# A nanobody on a helical face: what each position asks for

## The surface under the binder

The surface in question is mostly one helical stretch, with a short loop beside it. Leucine, alanine and valine give the helix a greasy middle. Arginines and a histidine bring charge and polarity around it, and the loop adds a leucine, a tyrosine and a proline. A binder here has to cover grease and answer positive charge at the same time.

The target was a bacterial antibiotic biosynthesis monooxygenase, or possibly one domain of it. The binder was a nanobody, a single antibody domain that reaches its target mainly through three loops, CDR1, CDR2 and CDR3. The structures were computed models, and whether a swap strengthened, weakened or kept binding was also a computed judgment, not a laboratory measurement. Residues are counted straight along each chain as shown, not by an antibody numbering scheme.

Target sequence: MIARTWNGRVPAHHADGFERHLLATGVAEAARLAGYAGAQILRDEANGHVEFRLITYWDDWAAIRRFAGEELTAAVLYPGDEAYELIPGTTVRHHLVSFGHPLTERPDAA

Starting nanobody: QVQLQESGGGLVQAGGSLRLSCAASGSISSSNAMGWYRQAPGKQREFVAISFLEYTDYAGSVKGRFTISRDNAKNTVYLQMNSLEPEDTAVYYCNVFRRREFYWGQGTQVTVSA

A model of the two together, with the target as the first chain:
């Protein structure tokens, strides 16, 4: 299993809207492909901005190529990102997942 | 290309209910994110609800009153709106993200009278 990590940041007042946008674009497009294994969105707020980290999980490199094409380290960016004043990471990192433990579902999570 | 058609809008008294429908012109899977947005006169379009896979989310102002649901066999998303308030008056739009593009419906008017 391979983790693909993207980072980007938006002004804090755009953070909730951008997270929904990211779910509808990057996460949803990845989730329709064979070999997709899950995703996480992480947030960190600093200096009036929210920094997002999107981690997608994939069975193998062939699955990632179906999503990202030949330039594996290039970020996949989406139309409408600019409405949120996104400062995008243009490259991504890949890591082999050596250990994972499932997250506990919270009672009030949607 | 995807075409979206909203329906079910109208005039309703405060405290009433409406169910909006949005039909898509092609196969839409649960992994295609579909959402509802609304725009009141003189205001920017705002998020109402989203559905993709088993995930749903709502704007805080509608949480507990509105429910998004899908019938993927009919390529349709719904918005059940209960306990309507005058502040819910807006044009309601559905959208879908597919083929790396957003597709929007034409909107349906919802008017909630006091």
């Amino acid at each position: 299993m391979i983790a693909r990590t993207w980072n980007g940041r938006v002004p804090a007042h755009h953070a909730d809207g951008f997270e929904r946008h990211l779910l509808a674009t990057g996460v949803a497009e990845a989730a329709r492909l064979a070999g997709y294994a899950g995703a996480q969105i992480l947030r960190d707020e600093a200096n009036g901005h929210v920094e997002f980290r999107l981690i997608t999980y994939w069975d193998d490199w062939a699955a990632i190529r179906r999503f990202a094409g030949e330039e594996l380290t290039a970020a996949v960016l989406y139309p409408g990102d600019e409405a949120y004043e996104l400062i995008p990471g243009t490259t991504v990192r890949h890591h082999l997942v050596s250990f994972g433990h499932p997250l506990t579902e919270r009672p009030d999570a949607a | 290309q995807v075409q979206l058609q909203e329906s079910g809008g109208g005039l309703v008294q405060a405290g009433g209910s409406l169910r909006l429908s949005c039909a898509a012109s092609g196969s839409i899977s649960s992994s295609n994110a579909m959402g509802w947005y609304r725009q009141a006169p003189g205001k920017q379009r705002e998020f109402v609800a989203i559905s993709f896979l088993e995930y749903t989310d709502y704007a805080g102002s509608v949480k507990g009153r509105f429910t998004i649901s899908r019938d993927n066999a009919k390529n349709t998303v719904y918005l059940q709106m209960n306990s309507l308030e005058p502040e819910d008056t807006a044009v309601y739009y559905c959208n879908v993200f597919r083929r790396r593009e957003f597709y929007w419906g034409q909107g349906t008017q919802v008017t909630v009278s006091a």

In the starting model, the binder's Phe52 and Tyr55, both in CDR2, covered the target's Leu23, and Phe52 also reached Val27 and Ala28. The binder's Ala33 and Ile50 sat against the target's Ala24. Asp57 paired with the target's Arg20, which Phe47 also touched. From CDR3, Phe97 lay over Ala24, Thr25 and Tyr78, Phe102 met His21 and Thr25, and Arg100 reached the loop at Leu77 and Tyr78. Ser31, in CDR1, touched the target's Arg32.

This was the first template. Each variant was compared with the best design so far, and only a variant that ranked better replaced it.

## The greasy middle: CDR2 and CDR3 on the helix

We began in CDR2 with F52M. The variant was predicted to be harmless, ranking about level with the template, which stayed as it was. Phe52 had covered the target's Leu23, Val27 and Ala28; Met52 kept Leu23 and Ala28 but lost Val27. Elsewhere, the binder's Arg100 gained a hydrogen bond to the backbone of the target's Phe67. Methionine is also large and nonpolar, which probably explains why it could stand in for the ring.

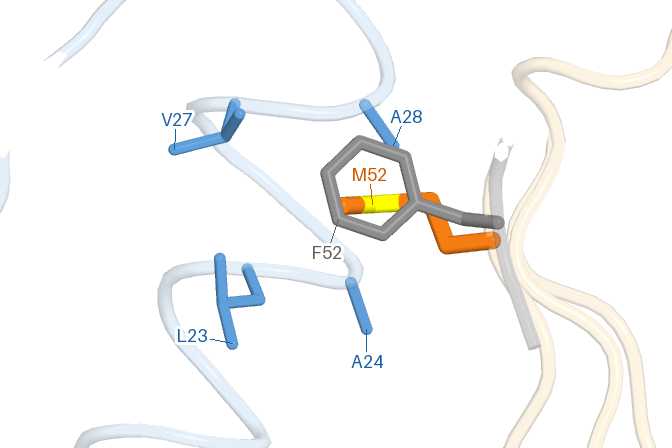
Close-up of F52M with the target's Leu23, Ala24, Val27 and Ala28; the old side chain is gray, the new one orange and the target's residues blue. These views use one predicted model apiece and draw its polar contacts as dashes; the text goes by what most predictions agree on, which may be fewer bonds.

The next variant paired A33L + F52I, and it was predicted to be harmful, so the template was kept. Ala33 had rested on the target's Ala24, and Phe52 on Leu23, Val27 and Ala28. The model placed neither replacement reliably, so no new contacts could be read. Both newcomers are greasy, so polarity was not the problem. The change in size at both positions may have been, but the pair cannot say which swap did the damage.

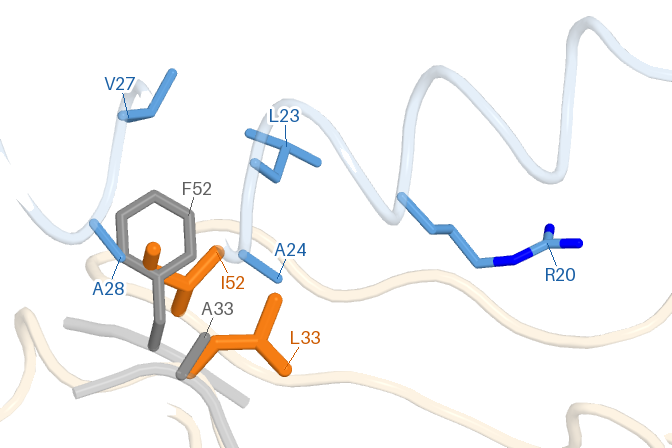
Close-up of A33L and F52I with the target's Arg20, Leu23, Ala24, Val27 and Ala28.

In CDR3 came F97L, a swap that ranked worse and was not carried forward. Phe97 had spanned the target's Ala24 and Thr25 on the helix and Tyr78 on the loop. Leu97 had no dependable position in the model. Leucine is nonpolar too, but smaller and without a ring, so it probably filled this site less well.

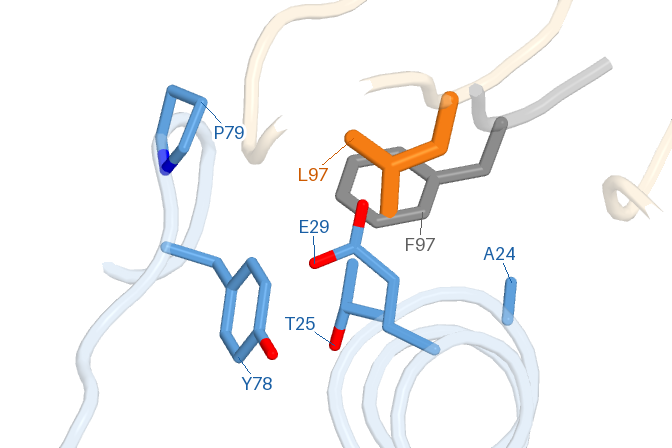
Close-up of F97L with the target's Ala24, Thr25, Glu29, Tyr78 and Pro79.

One residue along, R98Y exchanged a positive charge for an aromatic ring. It was predicted to be harmless, and the template did not change. Neither Arg98 nor Tyr98 held a steady contact with the target. With so little touching at this position, a small effect is unsurprising.

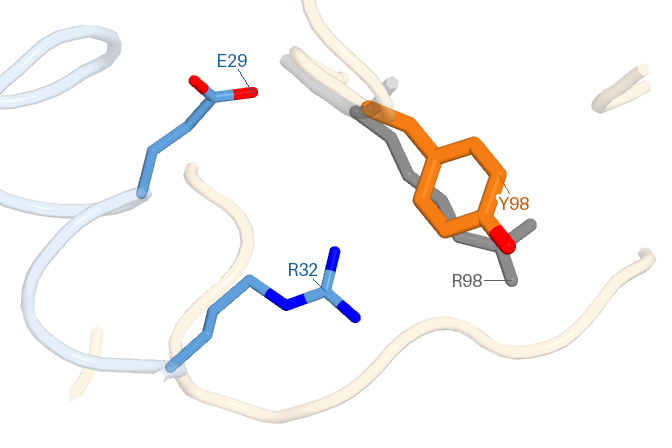
Close-up of R98Y with the target's Glu29 and Arg32.

## The polar ends: His21 and Arg32

Two swaps then arrived together, S31T + F102Y. The variant ranked better and became the new template. In CDR1, Ser31 had packed against the target's Arg32, whereas Thr31 made a hydrogen bond to it. In CDR3, Phe102 had packed on His21 and Thr25; Tyr102 packed on His21 and Ala24 and added a hydrogen bond to His21. The binder's Arg100 also picked up contact with Pro79. Tyrosine keeps phenylalanine's ring and adds a polar group, which plausibly suits a histidine, but the two swaps were never separated, so they share the credit.

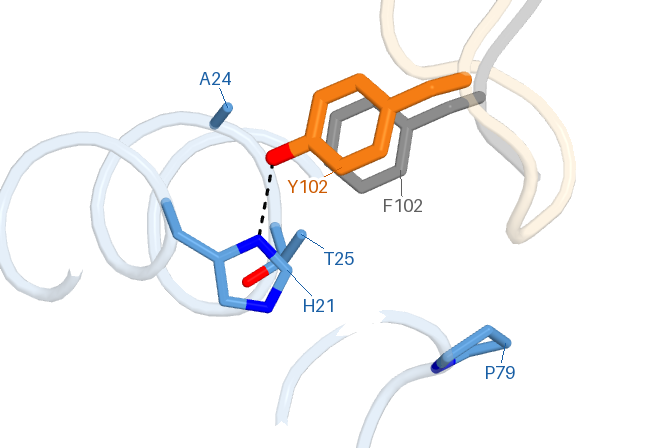
Close-up of F102Y with the target's His21, Ala24, Thr25 and Pro79.

On that template we looked at N32D, a change of almost no size that adds a negative charge. It was predicted to be very helpful, ranking far better, and it was carried forward. Asn32 had made a hydrogen bond to the target's Arg32; Asp32 made a salt bridge with it. The backbone of the binder's Phe97 also gained a hydrogen bond to the same arginine. The likely reason is simple: opposite charges attract, and this arginine now had an acid facing it.

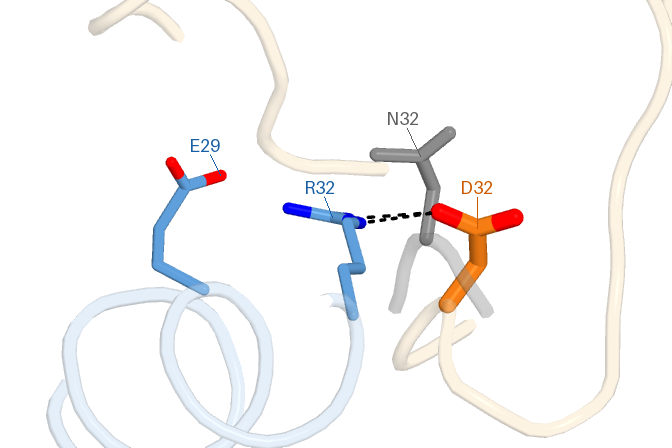
Close-up of N32D with the target's Glu29 and Arg32.

The following variant, T31A + Y102K, was predicted to be severely harmful, and the template stood. Thr31 had by now settled against the target's Ala31 and Arg32, while Tyr102 packed on His21 and Ala24 and hydrogen-bonded to His21. Neither new side chain was placed with confidence. Lysine has no ring to lay on His21, and alanine is smaller than threonine, so both sites probably lost packing. The split between them is unknown.

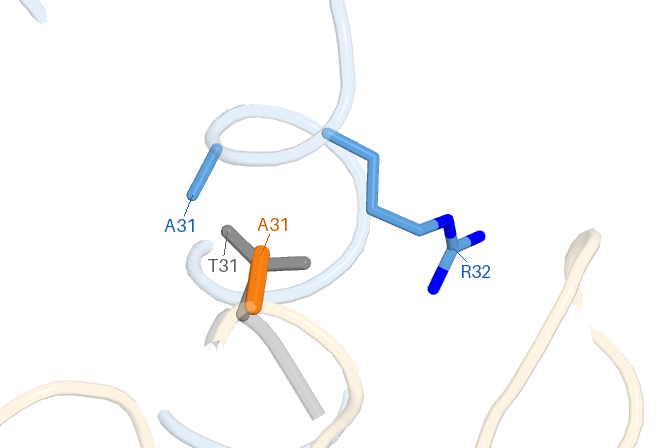
Close-up of T31A with the target's Ala31 and Arg32.

Y102K appeared again in F52E + Y102K, this time beside a new charge in CDR2. This variant also ranked far worse and was dropped. Phe52 had been covering the target's Leu23, Val27, Ala28 and Ala31, an entirely nonpolar set, and Tyr102 still had its contacts with His21 and Ala24. Again the model gave no trustworthy position for either replacement. A charged glutamate is a poor match for a greasy patch, which may explain part of the loss, though Y102K was present too.

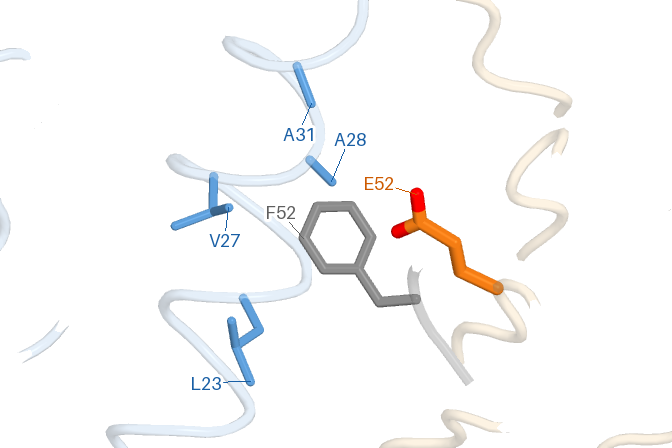
Close-up of F52E with the target's Leu23, Val27, Ala28 and Ala31.

Then came T31V on its own. Threonine and valine are nearly the same size, yet the swap was predicted to be severely harmful, and Thr31 was retained. Val31 packed on the target's Ala31 and Arg32, just as Thr31 had. The model even showed new contacts: Asp57 with Arg20, Phe97 with Pro79, and the backbone of Arg99 with Glu29. The one listed loss was Arg100's hydrogen bond to the backbone of Leu77. Valine lacks threonine's polar hydroxyl, but the contacts do not account for so large a drop.

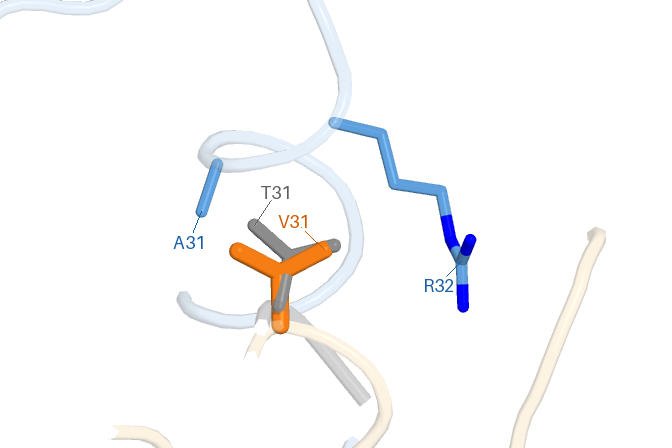
Close-up of T31V with the target's Ala31 and Arg32.

## Beside Arg20: position 50

Back in CDR2, I50F replaced a branched aliphatic side chain with an aromatic one. It was predicted to be helpful and gave us a new template. In the preceding model Ile50 had only grazed the target's Arg20; Phe50 packed on both Arg20 and Leu23. Asp57 formed a salt bridge with Arg20, and Thr31's backbone gained a hydrogen bond to Arg32. In exchange, Thr31 left Ala31, and Phe97's backbone lost its bond to Arg32. The larger, flat ring probably gave better cover to the arginine and the leucine together.

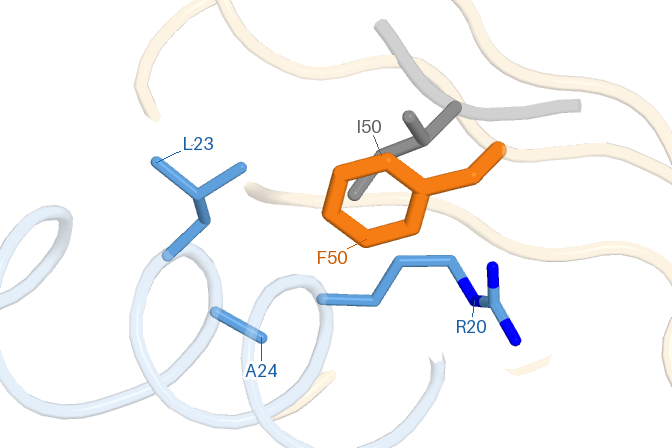
Close-up of I50F with the target's Arg20, Leu23 and Ala24.

Position 50 changed again in D32E + F50E, which ranked far worse, leaving the template in place. Asp32 had been holding its salt bridge with the target's Arg32, and Phe50 its packing on Arg20 and Leu23. Neither glutamate was confidently placed. Glu32 kept the negative charge but was longer, while Glu50 gave up the ring over Leu23. Losing that nonpolar cover is a plausible cost, but the variant does not tell us how much each swap contributed.

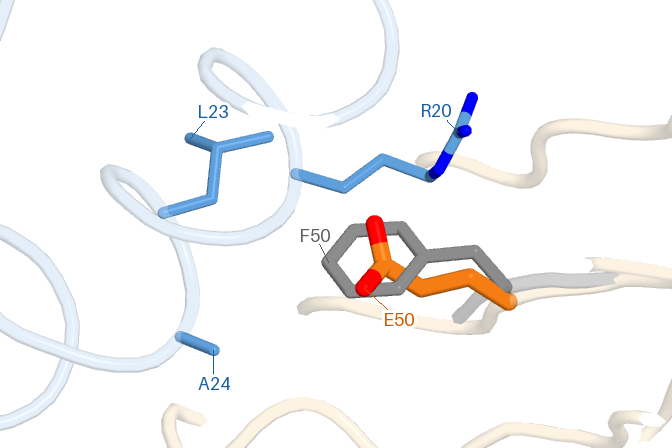
Close-up of F50E, laid onto the earlier design's pose, with the target's Arg20, Leu23 and Ala24.

## Both ends of the helix again

F97M returned to the CDR3 position that had earlier held leucine. It was predicted to be harmless, and Phe97 stayed. Met97 kept the target's Ala24 and Thr25 but let go of Tyr78. Around it, contacts were traded: Thr31 made a hydrogen bond to Arg32 and packed on it, Arg100 touched Glu29 but lost its bond to the backbone of Leu77, and Arg98 no longer sat near the like-charged Arg32. Methionine is longer than leucine, which may be why it still covered the helix.

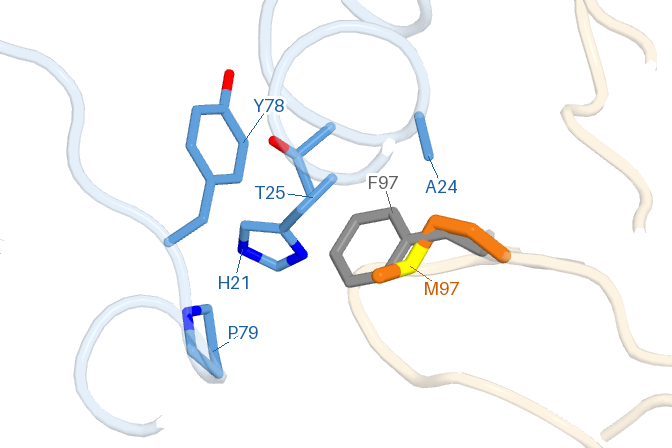
Close-up of F97M with the target's His21, Ala24, Thr25, Tyr78 and Pro79.

With F52E + Y102T, the acid at position 52 came back with a different partner. The variant was predicted to be severely harmful and went no further. Phe52 had covered Leu23, Val27 and Ala28, and Tyr102 had packed on His21 and hydrogen-bonded to it. No reliable position emerged for Glu52 or Thr102. As before, a charge facing nonpolar residues probably hurt, but threonine also removed the ring at His21, so the blame stays shared.

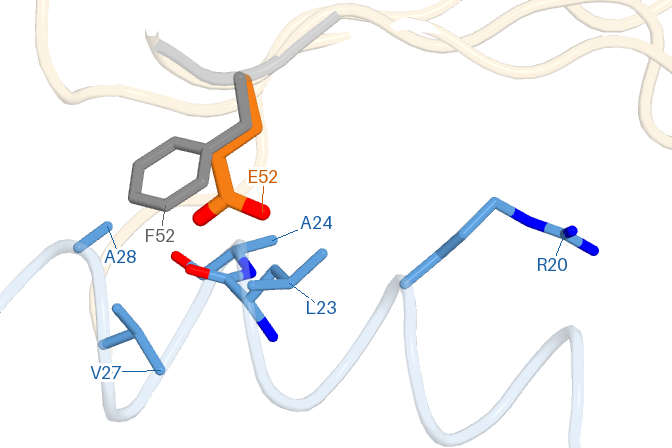
Close-up of F52E, laid onto the earlier design's pose, with the target's Arg20, Leu23, Ala24, Val27 and Ala28.

How much bulk would position 31 take? T31Y was predicted to be harmless, about level with the template, which was left alone. Thr31 had been making a hydrogen bond to the target's Arg32 through its backbone. Tyr31 kept that bond and packed on Ala31 and Arg32 as well. The added packing brought no clear predicted gain, and the contacts do not show why.

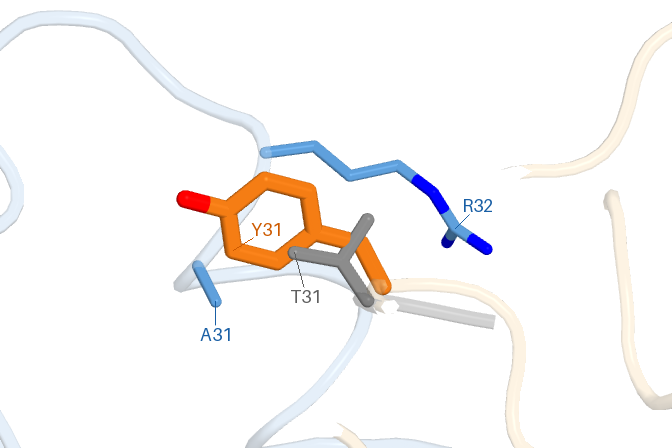
Close-up of T31Y with the target's Ala31 and Arg32.

T31N + F97W ranked far worse, so neither swap was kept. Asn31 lost the backbone hydrogen bond to Arg32 and made only faint contact with Ala28, Ala31 and Arg32. Trp97, by contrast, looked well occupied: it kept Ala24, Thr25 and Tyr78, added Pro79, and hydrogen-bonded to Glu29. Tyr102 gained Ala24 too. The weakened contact at position 31 may have mattered, but the contacts do not explain a fall of this size.

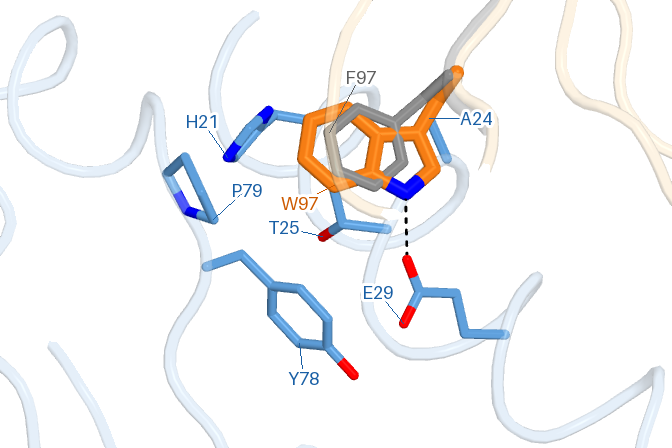
Close-up of F97W with the target's His21, Ala24, Thr25, Glu29, Tyr78 and Pro79.

At position 50 once more, F50Q was predicted to be harmful, and Phe50 remained. Gln50 still packed on the target's Arg20 and made a hydrogen bond to its backbone, but lost Leu23. Thr31 moved back onto Ala31 and gave up its backbone bond to Arg32. A polar side chain probably could not replace the ring's nonpolar cover, even with a hydrogen bond in return.

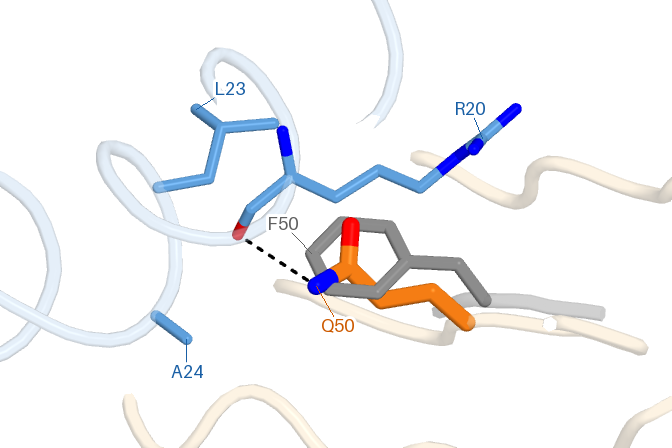
Close-up of F50Q with the target's Arg20, Leu23 and Ala24.

## What this surface wants from a binder

The best design overall was the template created by I50F. It carried S31T, N32D, I50F and F102Y, and it ranked far better than the starting nanobody.

Final nanobody: QVQLQESGGGLVQAGGSLRLSCAASGSISSTDAMGWYRQAPGKQREFVAFSFLEYTDYAGSVKGRFTISRDNAKNTVYLQMNSLEPEDTAVYYCNVFRRREYYWGQGTQVTVSA

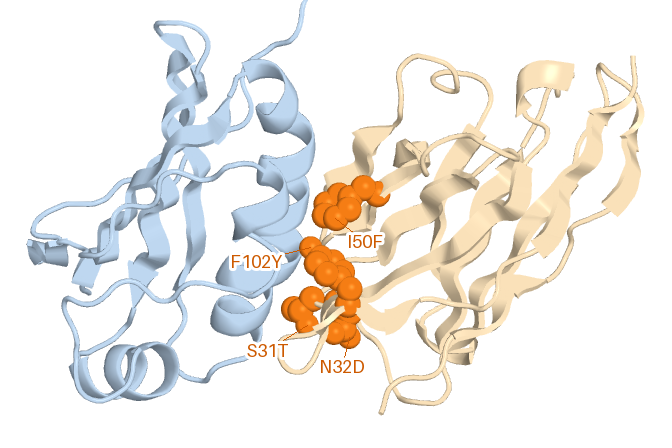
The whole final complex, with the target in pale blue, the binder in pale orange, and the side chains that differ from the start as orange spheres.

The predictions favor an acid opposite the target's Arg32. Asp32 gave the largest single gain, by turning a hydrogen bond into a salt bridge. Glutamate there was tried only alongside F50E, so its own merit is unknown.

Over the greasy middle, they favor large nonpolar side chains. At position 52, phenylalanine or methionine served about equally well, and both variants carrying glutamate fell far behind, though each had a second swap. At position 97, phenylalanine and methionine were again near equals and leucine was worse; tryptophan was seen only with T31N. Position 50 favored phenylalanine, which touches both Arg20 and Leu23, over isoleucine and glutamine.

Near His21, tyrosine at position 102 is the favored choice, since it offers both a ring and a hydrogen bond. Its support comes from paired swaps: it arrived with S31T, and lysine and threonine failed in company. Position 31 calls for caution. Threonine and tyrosine were comparable, valine was much worse, and the contacts do not say why. Position 98 tolerated either arginine or tyrosine.

Asp57 on Arg20, Tyr55 on Leu23 and Arg100 on the loop also belong to the final modelled interface, but none of them was swapped, so their importance is untested. For a next design, the predictions favor keeping Asp32, keeping broad nonpolar cover at positions 50, 52 and 97, and keeping charge away from the Leu23, Val27 and Ala28 patch.